A tryptophan on a helix of the target, a transposase family protein from Cyanophyceae, is the landmark of this binding site. The site also offers nonpolar side chains and a stretch of mixed charges, and the binder is a helical minibinder of 88 residues. All structures here, and all effects on binding, are computed predictions rather than measurements.

Target sequence: MTYEQVKSLKSEDFKRLCGVRPDTFNEMLEVVRSLHRTKQKTGRPGKLSLEDQLLMTLEYWREYRTYFHIGQSWGVNESTAYRIIRKIEDTLTKSAYLLFFG

Starting binder: HSSLSLGFYFARLKMLIRRARDGIDSREEREEAARRARELRPTFESREELRRAYRIALEGLERAAKGPDRELLEETLAAVEKLERAAE

Co-folded model of the target and the binder:
């Protein structure tokens, strides 16, 4: 289930599917975008947008699943799912917000 | 001087607790989760709910880093989720 499929949902439905409200998702996405360059967002065959990478990571955390299962669900191999999820987790836990606690 | 939303902060704490739980058999995973949690210390100006959630999350993660304890991590996660609901 991709970001394009969920982006237009009402806030309550978005939260039920993604585990966070849309504005929280967008704040996370801003952090991800600020720390990672992206080539193309949507429409690129075989490449997940940063929005989809974040959504994949949130789905991993909502559900007790293996990286293999997530990879099957998203059409990427297990090592790719692992790399994406670890990248997004690292980004979200090392954001600029941490500079105030330093 | 930016701060992240309340929902985002709770999500970061929960991600770390779940990472330690999912990697319970790996000392490295438990220790890494605790290390990252220490970097999420809220400011003294933060809402009480955030400061309390931080203390609970950090205590659970630090204890689990010293020895695997799935039940402790499950209780830690539930406590943070309860604080999140109360803060919303």
């Amino acid at each position: 289930m991709t970001y394009e499929q969920v982006k237009s949902l009402k806030s309550e439905d978005f939260k039920r599917l993604c585990g966070v409200r849309p504005d929280t998702f967008n704040e996370m996405l801003e952090v991800v975008r600020s720390l990672h360059r992206t080539k193309q967002k949507t429409g690129r065959p075989g490449k997940l947008s940063l929005e989809d990478q974040l959504l994949m990571t949130l789905e991993y955390w909502r559900e007790y699943r293996t990286y293999f299962h997530i990879g099957q669900s998203w059409g990427v191999n297990e090592s790719t799912a692992y790399r994406i999820i670890r990248k997004i987790e690292d980004t979200l836990t090392k954001s600029a917000y941490l500079l105030f606690f330093g | 001087h930016s701060s992240l939303s309340l929902g985002f902060y709770f999500a970061r704490l929960k991600m770390l607790i779940r990472r330690a739980r999912d990697g319970i058999d790996s000392r490295e995973e438990r220790e890494e989760a605790a290390r990252r949690a220490r970097e999420l210390r809220p400011t003294f100006e933060s809402r009480e709910e955030l400061r309390r959630a931080y203390r609970i999350a950090l205590e659970g993660l630090e204890r689990a880093a010293k020895g695997p304890d799935r039940e402790l991590l499950e209780e830690t996660l539930a406590a943070v989720e309860k604080l999140e609901r109360a803060a919303e």

At the start, binder Met15 and Arg18 lie against that tryptophan, Trp61. Binder Phe8 rests among target Glu27, Met28, Val31 and Leu92, while binder Arg19, Glu29 and Arg36 form salt bridges with target Glu89, Arg86 and Asp90, respectively. Each step alters the binder and is compared with the baseline, the best design so far.

## Step 1: Glu39

Glutamate 39 to glycine removes a helix 2 side chain that has no lasting contact with the target. In this variant, predicted binding is stronger than in the baseline, and the replacement is kept. Gly39 only grazes target Ser95, so any benefit may come from clearing away bulk or charge.

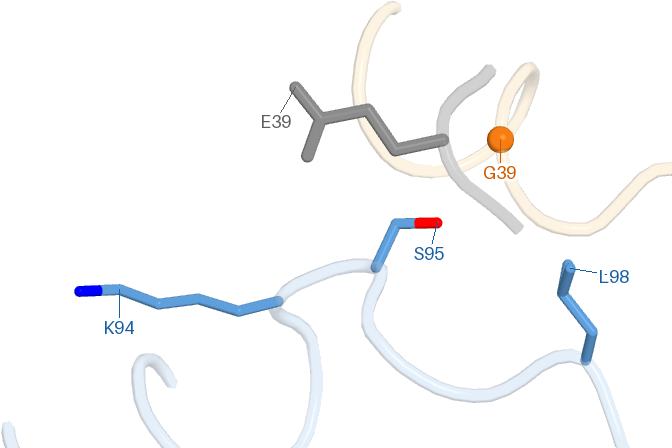
Glutamate 39 to glycine, with the old side chain in gray, the new residue in orange and target Lys94, Ser95 and Leu98 in blue. The close-ups each come from a single predicted structure, whose polar contacts are dashed; the text counts only contacts that most of the models share.

## Step 2: Thr43

Threonine 43 to valine swaps a hydroxyl for a methyl at a helix 2 position with no regular target partner. This greatly weakens predicted affinity, and the baseline stands. The variant cannot be placed reliably on the target, so contacts offer no explanation.

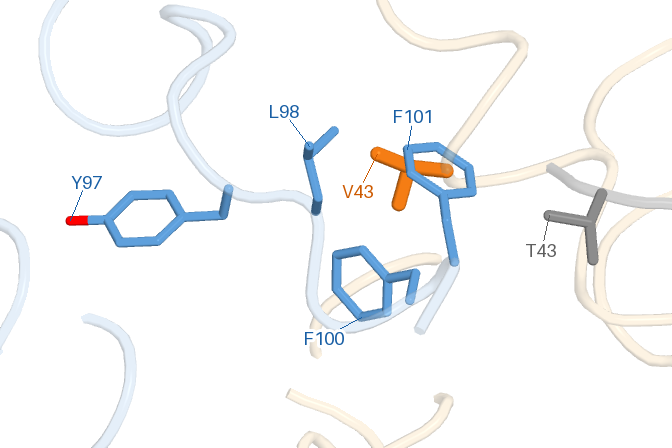
Threonine 43 to valine, overlaid on the earlier pose, with target Tyr97, Leu98, Phe100 and Phe101.

## Step 3: Pro42

Proline 42 to lysine changes the neighbouring residue, also without a consistent target contact. Modelled binding deteriorates sharply, so proline stays. No dependable bound arrangement emerges. Proline restricts the backbone and often bends a helix, and that shape may matter here.

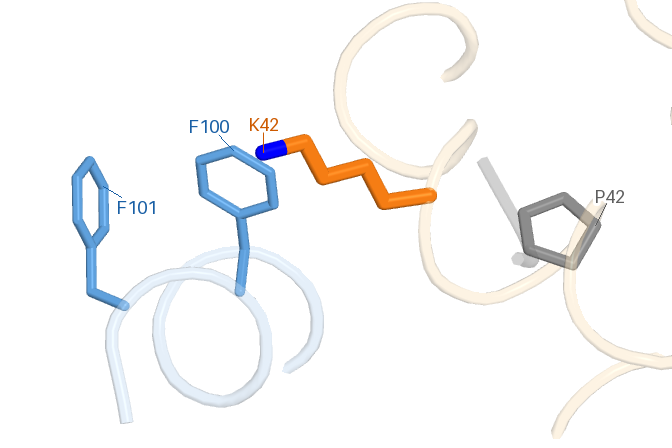
Proline 42 to lysine, with target Phe100 and Phe101.

## Step 4: Tyr9 and Pro42

Tyrosine 9 to leucine, in helix 1, comes with proline 42 to glutamate. Neither original residue steadily touches the target. Once both are replaced, the predicted interaction is severely undermined, and the pair is dropped. The binder's placement becomes uncertain. Losing proline could be enough, as step 3 suggests, but the two effects cannot be separated.

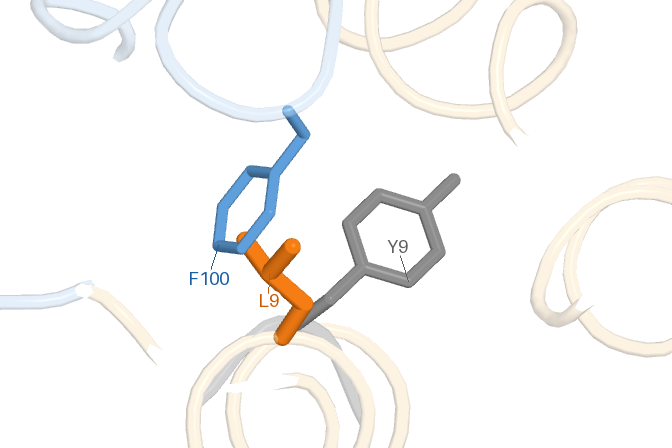
Tyrosine 9 to leucine, overlaid on the earlier pose, with target Phe100.

## Step 5: Arg12 and Thr43

Arginine 12 to valine is combined with threonine 43 to valine. Arg12, in helix 1, hydrogen bonds to the backbone of target Leu92, while Thr43 has no regular partner. Computed affinity improves over the baseline, and both valines carry forward.

The binder shifts on the target. Val12 brushes target Leu92, Val43 settles against target Ala96, Tyr97 and Phe100, and binder Leu40 reaches the first two of these. Binder Met15 and Leu16 leave target Thr93. This variant differs from step 2 only at position 12, so shortening that residue may permit a pose in which Val43 finds nonpolar partners.

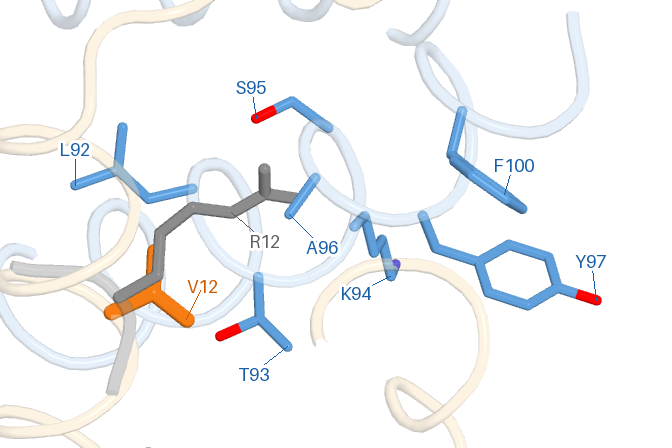
Arginine 12 to valine, with target Leu92 through Tyr97 and Phe100.

## Step 6: Arg36

Arginine 36 to leucine replaces a helix 2 residue that forms a salt bridge with target Asp90 and leans on target Thr93. The modelled association seems to improve, and leucine joins the baseline. Leu36 just reaches Thr93, while binder Arg19 takes over the bridge to Asp90 and binder Val12 closes onto target Leu92. Removing one arginine may leave the acid free for the other.

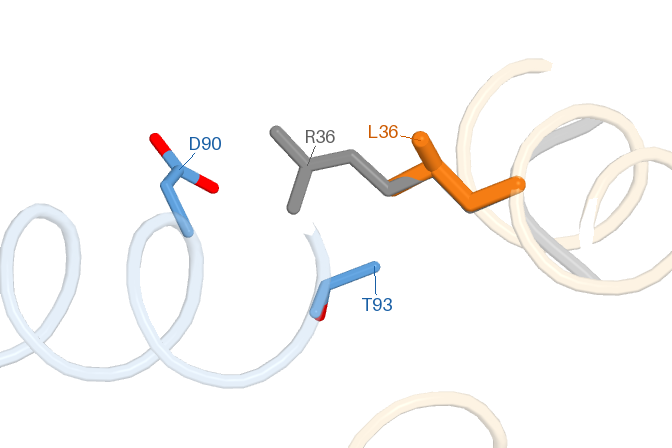
Arginine 36 to leucine, with target Asp90 and Thr93.

## Step 7: Arg18 and Pro42

Arginine 18 to histidine accompanies proline 42 to glycine. Arg18 lies against target Trp61 and hydrogen bonds to its backbone, and Pro42 now rests on target Phe100 and Phe101. In this variant, predicted binding is much weaker, and neither replacement is kept.

His18 still meets Trp61 but lacks the hydrogen bond, and Gly42 merely skims Phe100. Either histidine's shorter reach or the missing proline ring could be responsible.

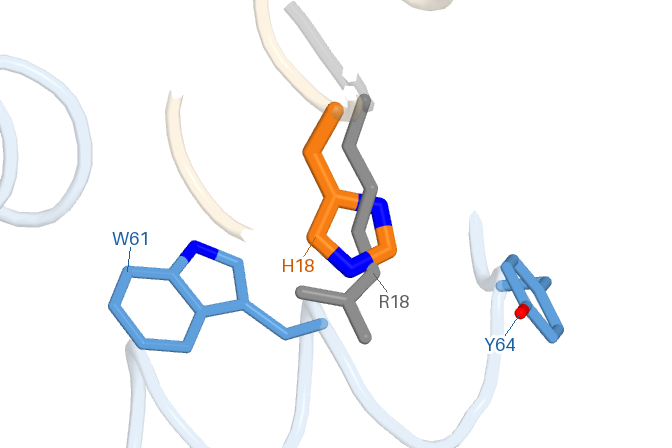
Arginine 18 to histidine, with target Trp61 and Tyr64.

## Step 8: Thr76

Threonine 76 to valine alters a helix 4 residue outside the interface. It leaves predicted affinity about as it is, and is not adopted. Valine also makes no lasting target contact, which probably explains the indifference.

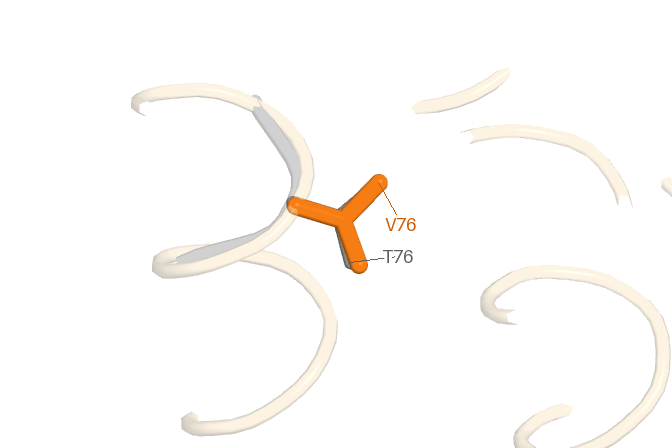
Threonine 76 to valine, with no target residue near enough to draw.

## Step 9: Met15

Methionine 15 to lysine changes a helix 1 residue nestled against target Trp61 and Glu89. Computed binding deteriorates greatly, so methionine stays. Lysine reaches the same partners but forms no salt bridge with Glu89, and binder Phe8, Val12 and Arg19 all lose some packing. The likely cost is putting a charge in a sheltered place.

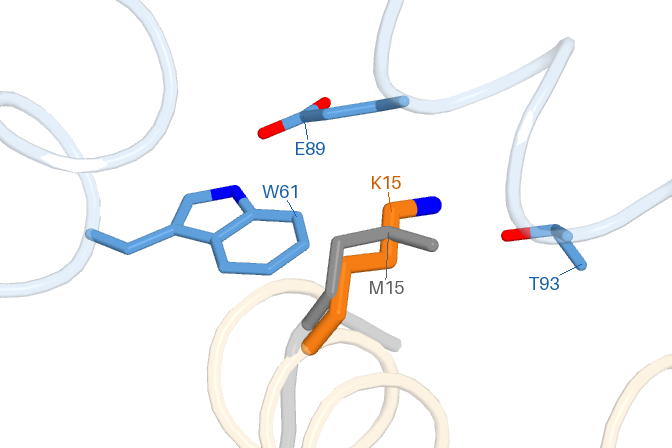
Methionine 15 to lysine, with target Trp61, Glu89 and Thr93.

## Step 10: Gly67 and Lys82

Glycine 67 to glutamate, in a loop, joins lysine 82 to arginine, in helix 4. Neither original residue engages the target. Once both are replaced, the predicted interaction is roughly preserved, and the baseline stands. The new side chains find no target partner, and binder Phe8 loses touch with target Ala96 at no evident cost.

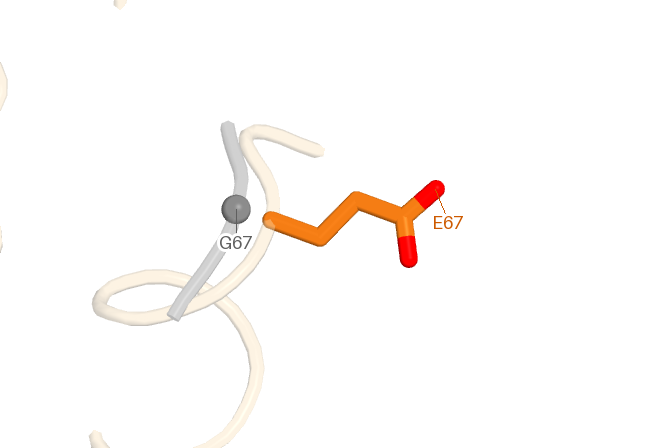
Glycine 67 to glutamate, with no target residue in drawing range.

## Step 11: Glu29 and Pro42

Glutamate 29 to aspartate is paired with proline 42 to phenylalanine. Glu29 forms a salt bridge with target Arg86, and Pro42 contacts target Phe100 and Phe101. Expected affinity is diminished, and the pair is set aside.

The shorter Asp29 loses the bridge, although binder Glu32 picks it up, and Phe42 touches only Phe100. Either change may account for the decline.

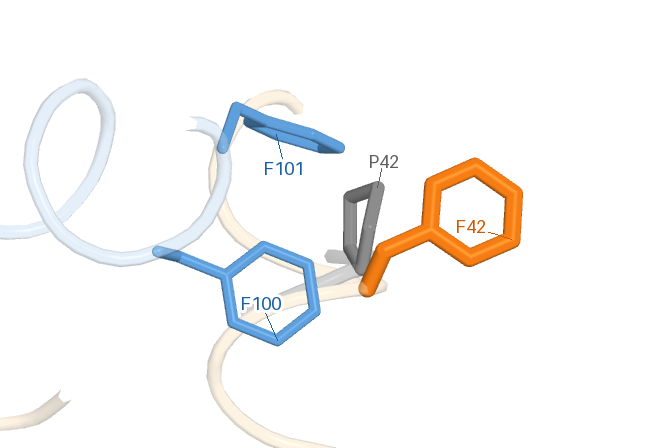
Proline 42 to phenylalanine, with target Phe100 and Phe101.

## Step 12: Arg21

Arginine 21 to tryptophan replaces a helix 1 residue that both lies along target Tyr64 and hydrogen bonds to it. The modelled association seems to deteriorate badly, so arginine remains. Trp21 keeps the packing without the hydrogen bond, and binder Val12 parts from target Leu92. Tyr64 appears to suit a flexible donor better than a bulky ring.

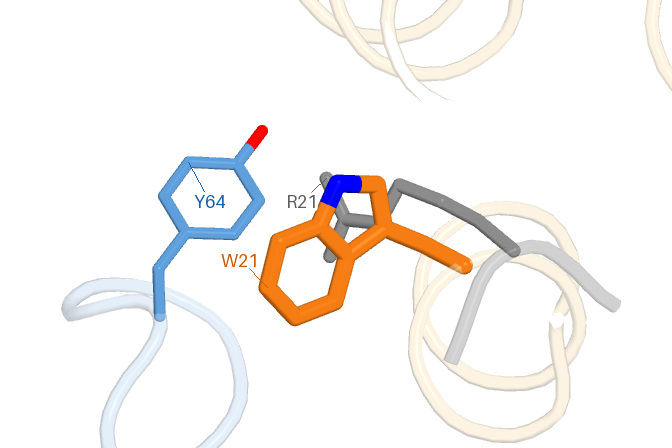
Arginine 21 to tryptophan, with target Tyr64.

## Step 13: Glu29 and Val43

Glutamate 29 to tryptophan comes with valine 43 to leucine. In the baseline, Glu29 pairs with target Arg86 and Val43 sits against target Phe100. Predicted binding is far weaker in this variant, which is discarded.

Trp29 cannot form the salt bridge and only brushes target Glu89. Leu43 still meets Phe100, but binder Val12, Arg19 and Leu40 lose packing. The missing charge, the added bulk or both may unsettle the fit.

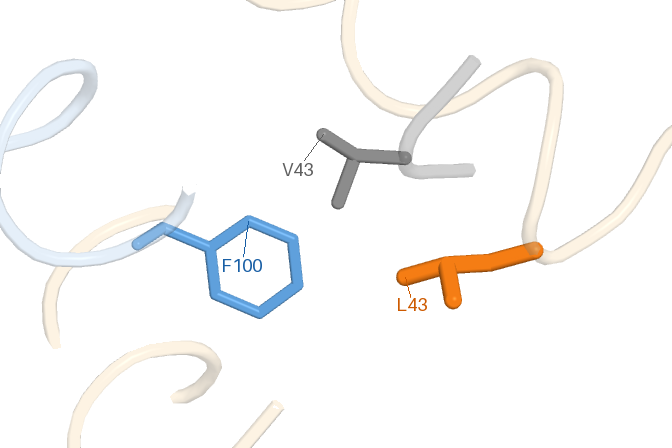
Valine 43 to leucine, with the old binder overlaid on the new pose beside target Phe100.

## Step 14: Leu4

Leucine 4 to methionine changes a loop residue that touches target Glu27 and Leu99. Predicted affinity is essentially unchanged, and leucine stays. Methionine keeps both contacts, suggesting that either nonpolar side chain can serve.

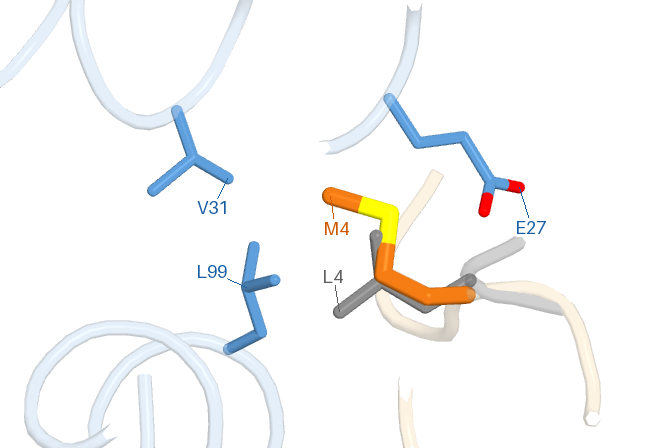
Leucine 4 to methionine, with target Glu27, Val31 and Leu99.

## Step 15: Ser3

Serine 3 to arginine lengthens a loop residue in faint contact with target Glu27. Computed binding remains comparable, and the baseline is retained. Arg3 touches Glu27 just as lightly, so a nearby opposite charge does not guarantee a salt bridge.

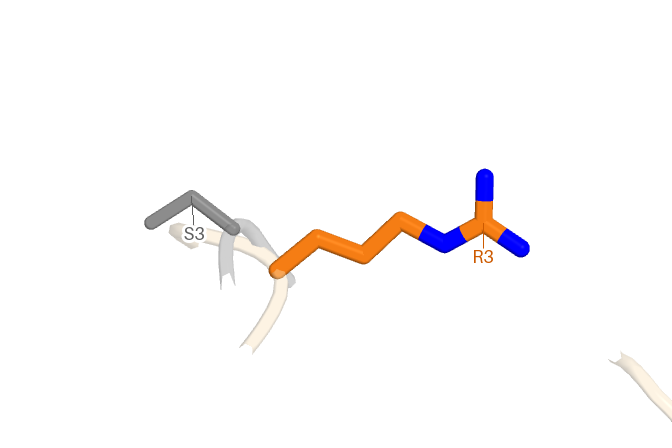
Serine 3 to arginine, with no target residue close enough to show.

## Step 16: Glu75

Glutamate 75 to arginine reverses a charge on helix 4, at a position with no stable target contact. Once it is made, the predicted interaction is about preserved, and the baseline stands. Arg75 finds no target partner either, so its charge probably matters little.

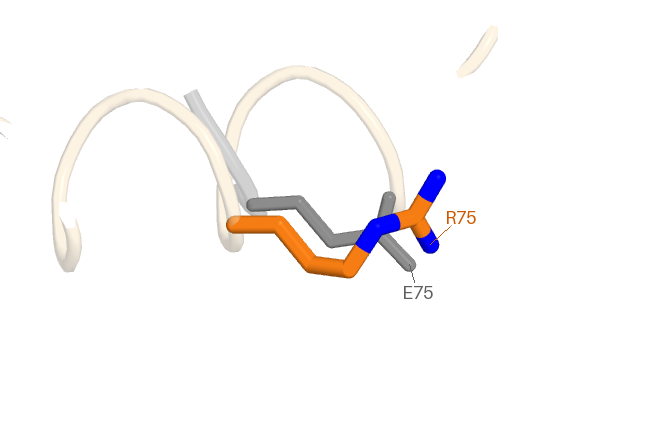
Glutamate 75 to arginine, with no target residue near enough to appear.

## Step 17: Ser5 and Phe8

Serine 5 to threonine accompanies phenylalanine 8 to valine. Ser5 hydrogen bonds to target Glu27 through backbone and side chain, and Phe8 fits among target Glu27, Met28, Val31, Leu92 and Ala96. Expected affinity is greatly diminished, and neither replacement carries forward.

Thr5 preserves the hydrogen bonds, whereas Val8 reaches only Glu27. Losing the ring is the likelier cause, though it is not tested alone.

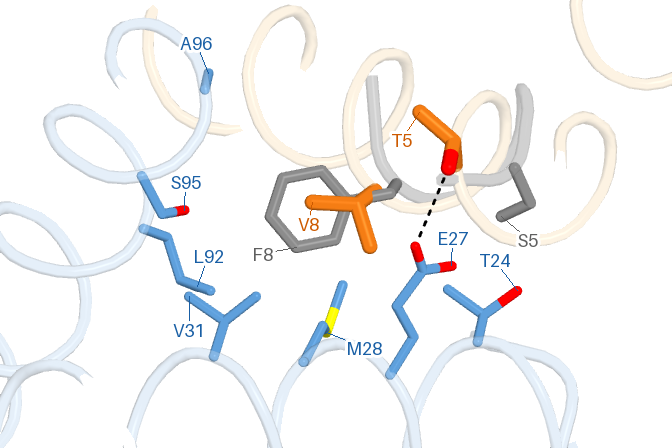
Phenylalanine 8 to valine and serine 5 to threonine, with target residues including Glu27, Met28, Val31, Leu92 and Ala96.

## Step 18: Glu74

Glutamate 74 to tyrosine replaces a helix 4 residue that hydrogen bonds to target Tyr64. The modelled association seems to hold, and glutamate stays. Tyr74 makes no lasting target contact, which suggests that the lost hydrogen bond contributes little.

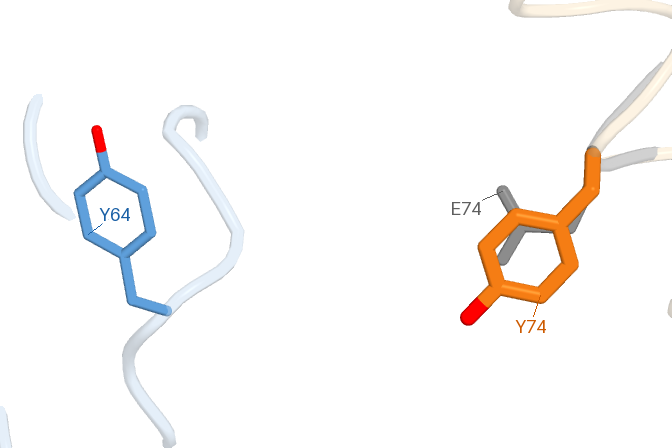
Glutamate 74 to tyrosine, with target Tyr64.

## What this target wants

The best design is the baseline from step 6, with Val12, Leu36, Gly39 and Val43. It is predicted to bind far better than the start, and its interface is modelled with confidence.

Final binder: HSSLSLGFYFAVLKMLIRRARDGIDSREEREEAARLARGLRPVFESREELRRAYRIALEGLERAAKGPDRELLEETLAAVEKLERAAE

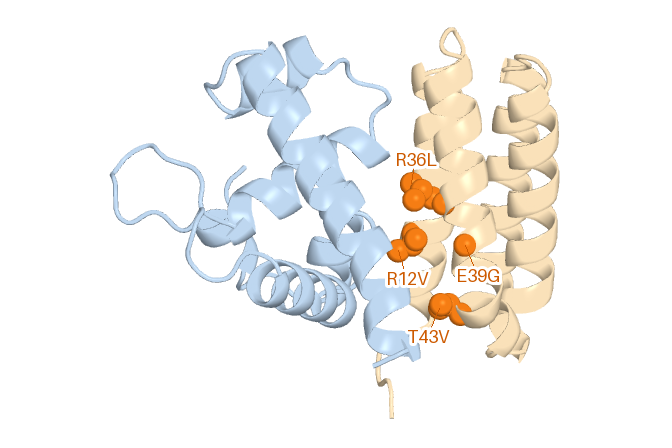
The final complex, with the target pale blue, the binder pale orange and the side chains that differ from the start as orange spheres.

The predictions favor a nonpolar face on binder helix 1: a large ring at position 8 for target Met28, Val31 and Leu92, a compact side chain at 12, and uncharged methionine at 15 beside target Trp61. On helix 2, they favor Leu40 against target Ala96 and Tyr97, Pro42 against target Phe100 and Phe101, and Val43 when Val12 accompanies it. Leucine at 36 and glycine at 39 fare better than the charged originals.

Around this core, the favored designs keep polar side chains with enough reach: binder Arg18 for the backbone of target Trp61, Arg21 for target Tyr64 and Glu29 for target Arg86. Binder Arg19 pairs with target Glu89 and Asp90 but is never varied, and the evidence for positions 8, 18 and 29 comes only from paired replacements.

The predictions argue against lysine at 15, tryptophan at 21, removing Pro42, introducing Val43 while Arg12 remains, and probably shrinking Phe8. The replacements tried at binder positions 3, 4 and 67 and along helix 4 make little predicted difference.